User: The target is an HTH domain-containing protein from Halorussus, and the binder is an 88-residue minibinder.

Target sequence: MNNANAELRTGESPLRVRLYAQGFAPGGAESVPAALFERLERLESEGVVDECDVEVWGRKVCRRLEGERPALGGAVLDAVDEFREWADRTGASVAHCFEEREVHSELTDEDRTEVRLPIACLAVRRDDELVGVFPHAKDGREYTVADGIATLDSNEGRFGSETERLRH

Starting binder: SDKSRSKFRVKLQIRIQKQKVIEAVENGESPEEIIKQVKELAELLKKNPKNISKKVIEEMKELLYLVAEYVDEEVAKQILELIEEYLD

In silico complex, binder last:
């Protein structure tokens, strides 16, 4: 039995990532979301992340007034809400990525809020906790999805310095 | 590998088709168009059993039950029949 060896990263909780994309190019042509997901799958195969998944969320999602029937994009709206909460607690901003506008039709008498969705968005979770969202802005800098993937891929920023100090 | 790429393509097709169902309903497309998109999702799920987990099937069924709440009774009945025929 080798359960103790299955935790080669003892002291670290599982790292899971999900890439949200507006869509993918027809016919399997190279696209930015496809290239990003391929990099994430490579990190998963190398053991850098423990799980990698993808979601397609389109260009927008609609939020309805409270008390109406549940939104069809409820899972996406929940994710956007989680991303905003992550930004608030970490001093980051995702507001530019998820702009809202009100939509009103006198023909249908329906009001709803449309939330715009970025071309790609990366959510990083350690265990069940959201620890990173890309893109985002913080301290006057912008961090792209590619920056998030590069951070995941980097061993030196997280373990090299820490491991060296701990050997004494 | 060829197996990993095949599973990725099927997963992606399902995610794309799921989004088309949602958009057909939210854009107020005709009953016929909504049923077409739902049937395409159900068919995609049924014809790819080796590449689709039970979790994904249950997630798509939950979505389709919700879609049935957005449409009139006759369309809802057809959606429920498609779920039973293809996904149960």

What is the site like?

Reply: A target strand carries acidic D53 and E55 beside hydrophobic V54 and V56. F24, F37 and W57 add aromatic surface, and a loop presents R69, P70 and L72. The binder's first helix runs along the strand, while its third meets that loop. All structures and binding effects here are predictions, not measurements, and may be mistaken.

User: The starting design is our template, meaning the best so far. Its L66, in helix 3, rests against target P70 and L72. How does the swap L66M affect the bound state?

Reply: The predicted bound state is essentially unaltered, so the template stays. Methionine keeps P70 but loses L72, suggesting some tolerance for a flexible hydrophobic side chain of similar size.

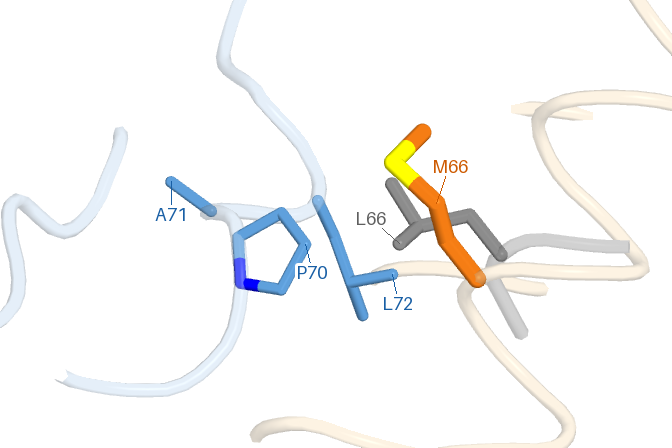
Binder L66M near target P70, A71 and L72, with the old side chain gray, the new one orange and target residues blue. These views use one predicted model apiece and draw its polar contacts as dashes; some don't hold up in repeat predictions, and the text doesn't count them.

User: Binder K11, in helix 1, forms a salt bridge with target D53. Would K11H, together with L66W at the P70 and L72 contact, make a stronger or weaker binder?

Reply: Much weaker, by prediction, with no reliable placement on the target. Histidine may lose the charge pairing and tryptophan may crowd the loop, but their effects cannot be separated.

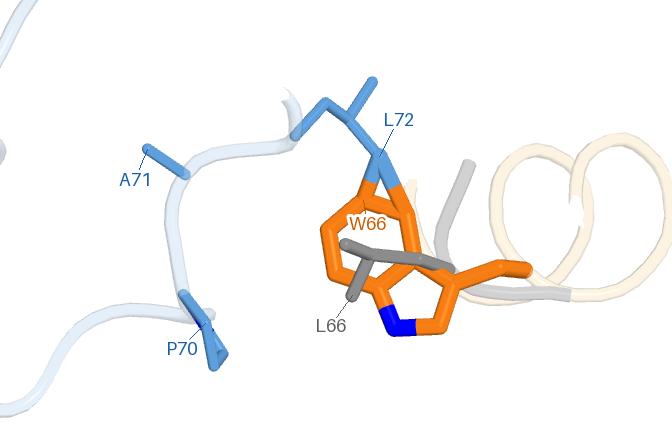
Binder L66W near target P70, A71 and L72.

User: Binder V67, in helix 3, only grazes target L72. What does V67Y do to affinity?

Reply: It sharply lowers predicted affinity, and the binding arrangement becomes uncertain. There may be too little room for tyrosine, either against the target or between the binder's helices.

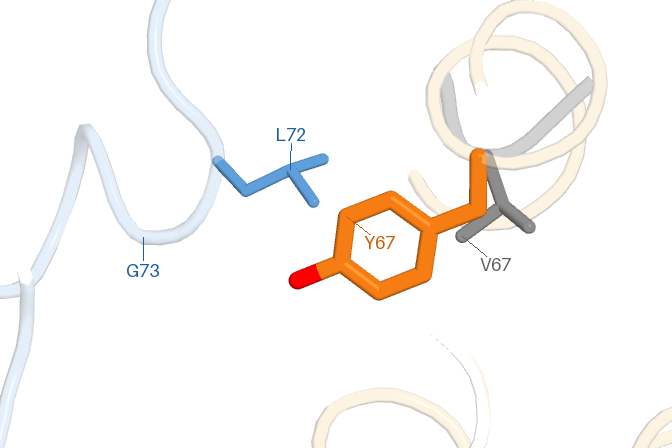
Binder V67Y near target L72 and G73.

User: In helix 1, binder F8 leans on target F37, while K18 pairs with target E55 and hydrogen-bonds to the V56 backbone. True or false: F8T with K18V changes binding very little.

Reply: False; predicted binding deteriorates greatly, leaving no dependable pose. Both replacements are short and beta-branched, so they could sacrifice reach and helix stability alike.

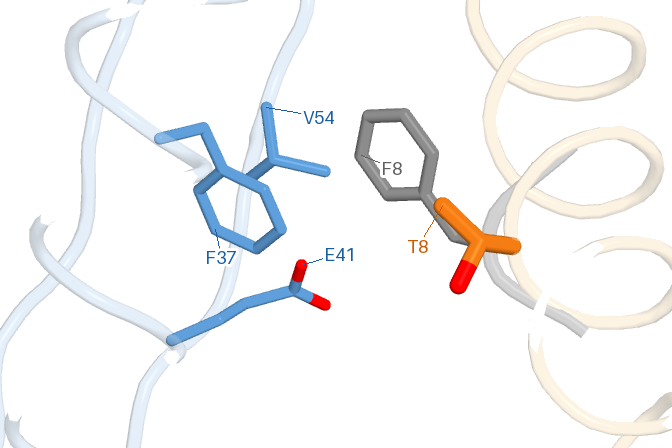
Binder F8T, overlaid on the earlier design's pose, with target F37, E41 and V54.

User: Also in helix 1, binder L12 touches target F24, and binder E26 touches target L72. How would you characterise the impact of L12Y with E26G?

Reply: The modelled bound state is strongly destabilised, and its contacts cannot be trusted. Tyrosine might fit poorly beside F24, or glycine might loosen the helix; this step isolates neither.

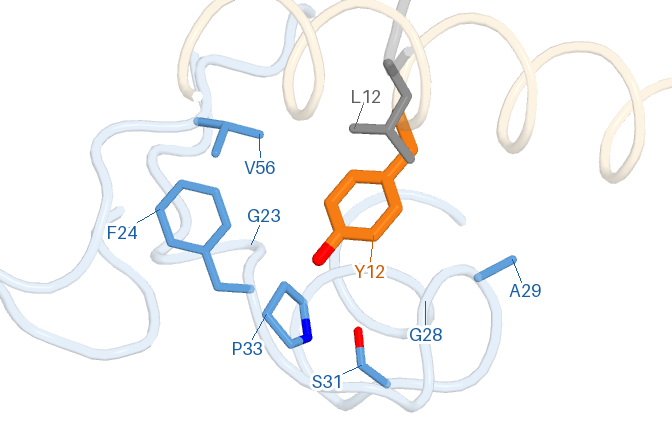
Binder L12Y with target G23, F24, G28, A29, S31, P33 and V56.

User: If L12D alone replaces that leucine against target F24, is the binder stronger or weaker?

Reply: It is predicted to be far weaker, without a convincing bound arrangement. A charged aspartate is probably a poor substitute for leucine against an aromatic ring.

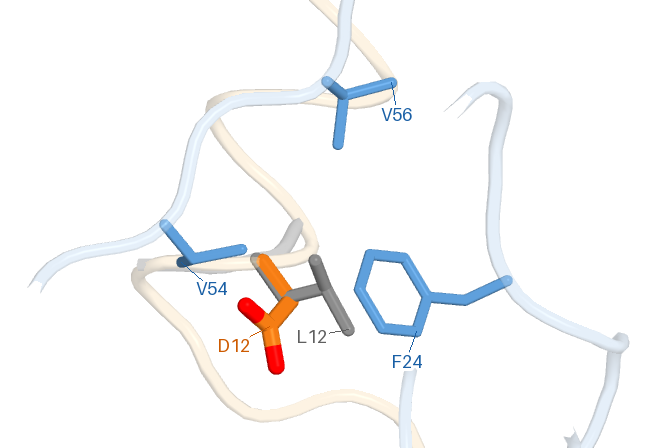
Binder L12D, overlaid on the earlier design's pose, with target F24, V54 and V56.

User: Binder R15, in helix 1, forms salt bridges with target D53 and E55 and lies against E55 and V56. K18 engages E55 and the V56 backbone. What does R15K with K18E do to affinity?

Reply: It lowers computed affinity. K15 retains the E55 bridge and V56 contact but loses D53, and E18 finds no lasting partner. Lost bonds or repulsion between E18 and target E55 could be responsible.

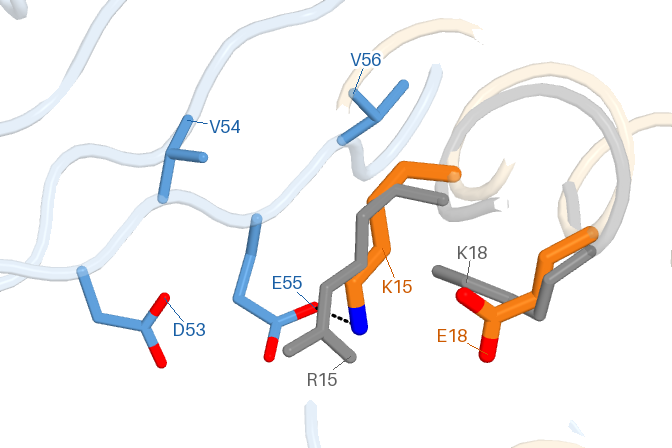
Binder R15K and K18E with target D53, V54, E55 and V56.

User: True or false: K18N alone, replacing the lysine that reaches target E55 and V56, changes binding very little.

Reply: False; modelled binding falls steeply, and no clear pose emerges. Asparagine is shorter and uncharged, so this template may depend on lysine's reach and charge. We still have the starting design.

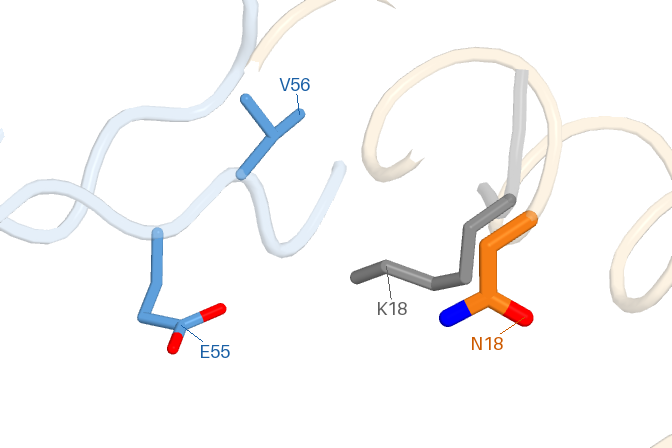
Binder K18N with target E55 and V56.

User: Binder Q19, in helix 1, lies against target V56, W57 and G58. How does Q19I affect the bound state?

Reply: Its predicted stability is about the same, so the swap is not kept. Isoleucine contacts V56 and W57 but not G58. Binder I16 now meets V56, and E26 gains target C62 and a salt bridge with R64, while K18 loses its backbone hydrogen bond. The gains and losses may cancel.

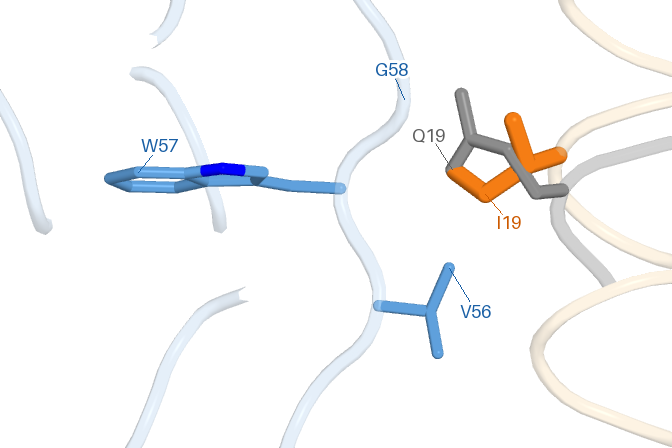
Binder Q19I with target V56, W57 and G58.

User: Binder S4, early in helix 1, has no persistent target contact, whereas R15 engages target D53, E55 and V56. Would S4R with R15Q be stronger or weaker?

Reply: Much stronger, by prediction, and both swaps enter the template. R4 has no regular partner either. Q15 gives up the salt bridges, stays against E55 and V56, and hydrogen-bonds to the V56 backbone. Binder K11 gains a hydrogen bond to the target V54 backbone, I16 meets V56 and E26 meets C62, although K18 loses its bonds to E55 and V56. Glutamine may let the helix sit more snugly along the strand, but neither swap can take sole credit.

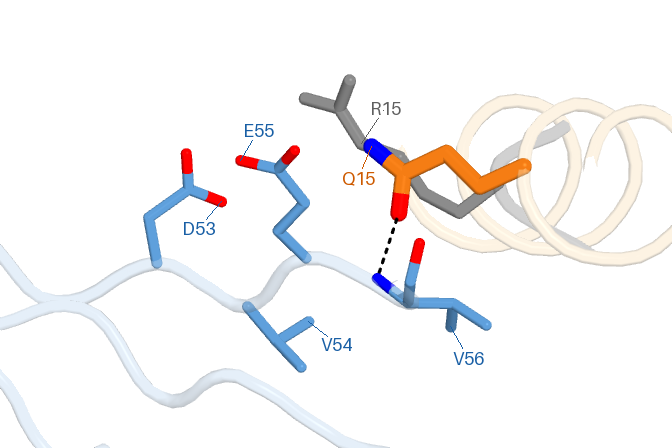
Binder R15Q with target D53, V54, E55 and V56.

User: In this template, binder Q19 touches target V56 and W57. What does Q19W do to affinity?

Reply: It raises predicted affinity and joins the template. Tryptophan hydrogen-bonds to the V56 backbone and spreads across target W57, G58, V61 and V76, while binder Q15 loses contact with E55. The large ring probably reaches hydrophobic surface that glutamine and isoleucine miss, and it also supplies a hydrogen-bond donor.

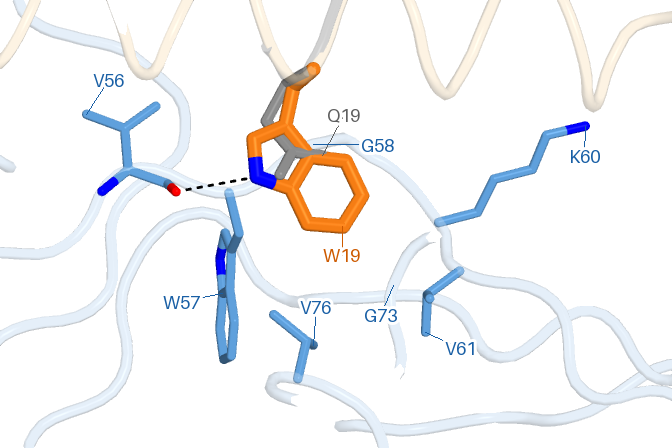
Binder Q19W with target V56, W57, G58, K60, V61, G73 and V76.

User: Binder I16, in helix 1, sits against target V56. True or false: I16D changes binding very little.

Reply: False; expected binding deteriorates badly. Aspartate only brushes target G23, F24 and V56, and placing a charge by this nonpolar patch is probably costly. A new salt bridge from binder R4 to target E44 and packing of W19 against V56 do not compensate.

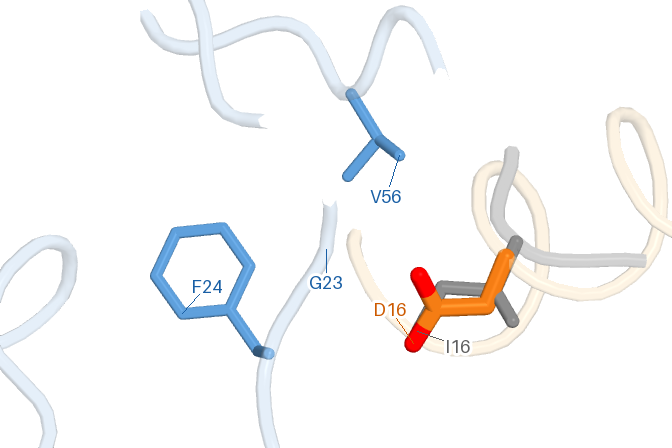
Binder I16D with target G23, F24 and V56.

User: Binder K46, in helix 2, makes no sustained contact with the target. What is the impact of K46H on the bound state?

Reply: It is effectively unaltered in the prediction, and K46 stays. Histidine also lacks a partner, probably because this position lies away from the interface.

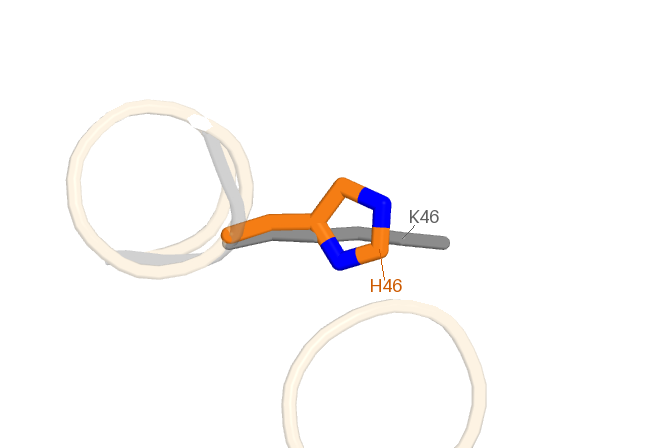
Binder K46H, with no target residue near enough to draw.

User: Binder N48, in a loop, likewise has no regular target partner. Is N48H stronger or weaker?

Reply: Neither; predicted binding is comparable, and the template is unchanged. H48 does not engage the target either, which likely explains the result.

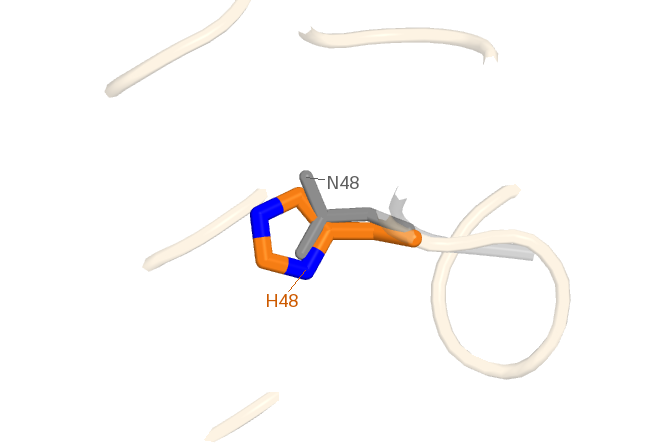
Binder N48H, with no target residue within drawing range.

User: Binder F8 now contacts target F37 and V54, and E23, further along helix 1, hydrogen-bonds to the target R59 backbone. What does F8T with E23D do to affinity?

Reply: This step lowers predicted affinity. T8 merely skims V54, and D23 has no consistent contact. Both side chains seem too short for their predecessors' roles, though the share of each is unknown. New contacts from binder Q15 to target E55, and a hydrogen bond from binder Y70 to R64, do not make up the loss.

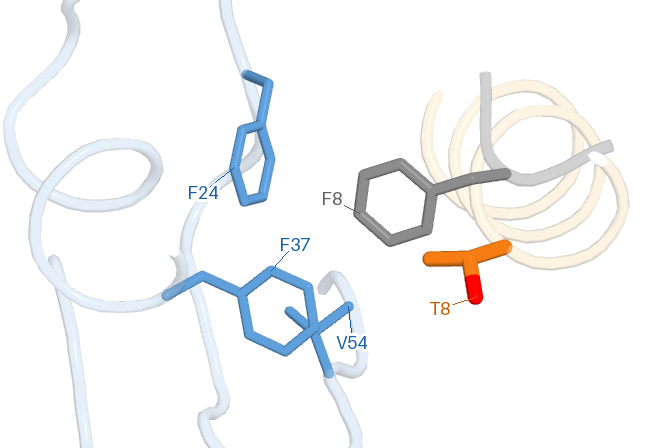
Binder F8T with target F24, F37 and V54.

User: Binder Y70, in helix 3, nestles against target R64, R69 and L72 and hydrogen-bonds to the P70 backbone. True or false: Y70F changes binding very little.

Reply: False; computed binding deteriorates. Phenylalanine preserves the packing but lacks the hydroxyl that bonds to P70, suggesting that this bond matters.

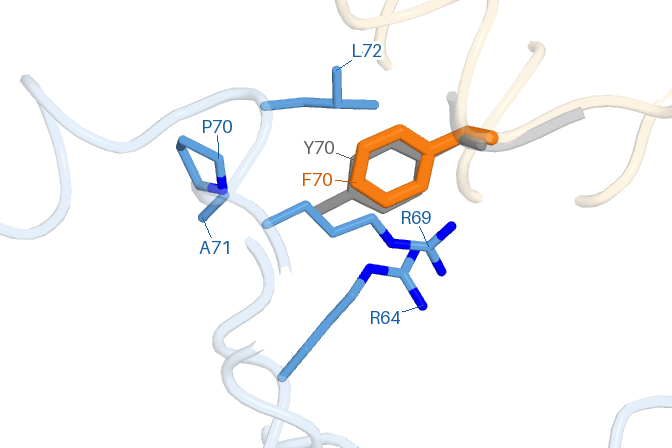
Binder Y70F with target R64, R69, P70, A71 and L72.

User: Which design comes out best, and what does this target want from a binder?

Reply: The best carries S4R, R15Q and Q19W. It is predicted to bind far better than the start, with a confidently modelled interface.

Final binder: SDKRRSKFRVKLQIQIQKWKVIEAVENGESPEEIIKQVKELAELLKKNPKNISKKVIEEMKELLYLVAEYVDEEVAKQILELIEEYLD

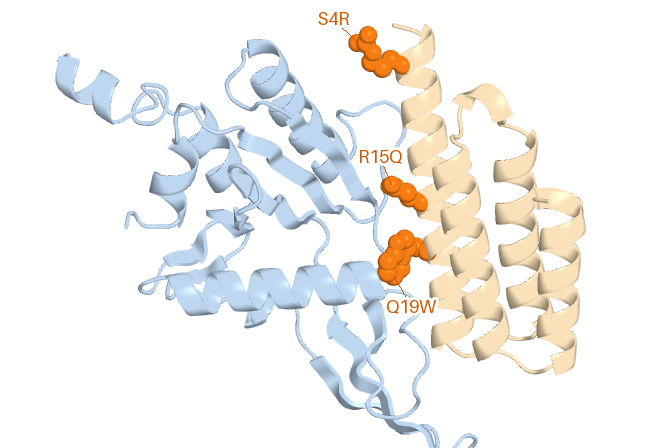
The final complex, with the target pale blue, the binder pale orange and side chains that differ from the start as orange spheres.

The predictions favor a hydrophobic face on helix 1: F8 against target F37 and V54, L12 against F24, I16 against V56, and a large aromatic W19 reaching W57, V61 and V76. They also favor hydrogen bonds to the target's backbone, from binder K11 to V54, Q15 and W19 to V56, and E23 to R59. Salt bridges remain from K11 to target D53 and from E26 to R64, but pairing every acid on the strand appears unnecessary.

Around target L72, they favor the packing supplied by binder I22, V25, E26, L66 and Y70, with the tyrosine hydroxyl retained for P70. They disfavor aspartate at binder positions 12 and 16, tyrosine at 67 and, at least while R15 is present, asparagine at 18. Shortening F8 or E23 and enlarging L66 also look risky, although that evidence comes only from paired swaps.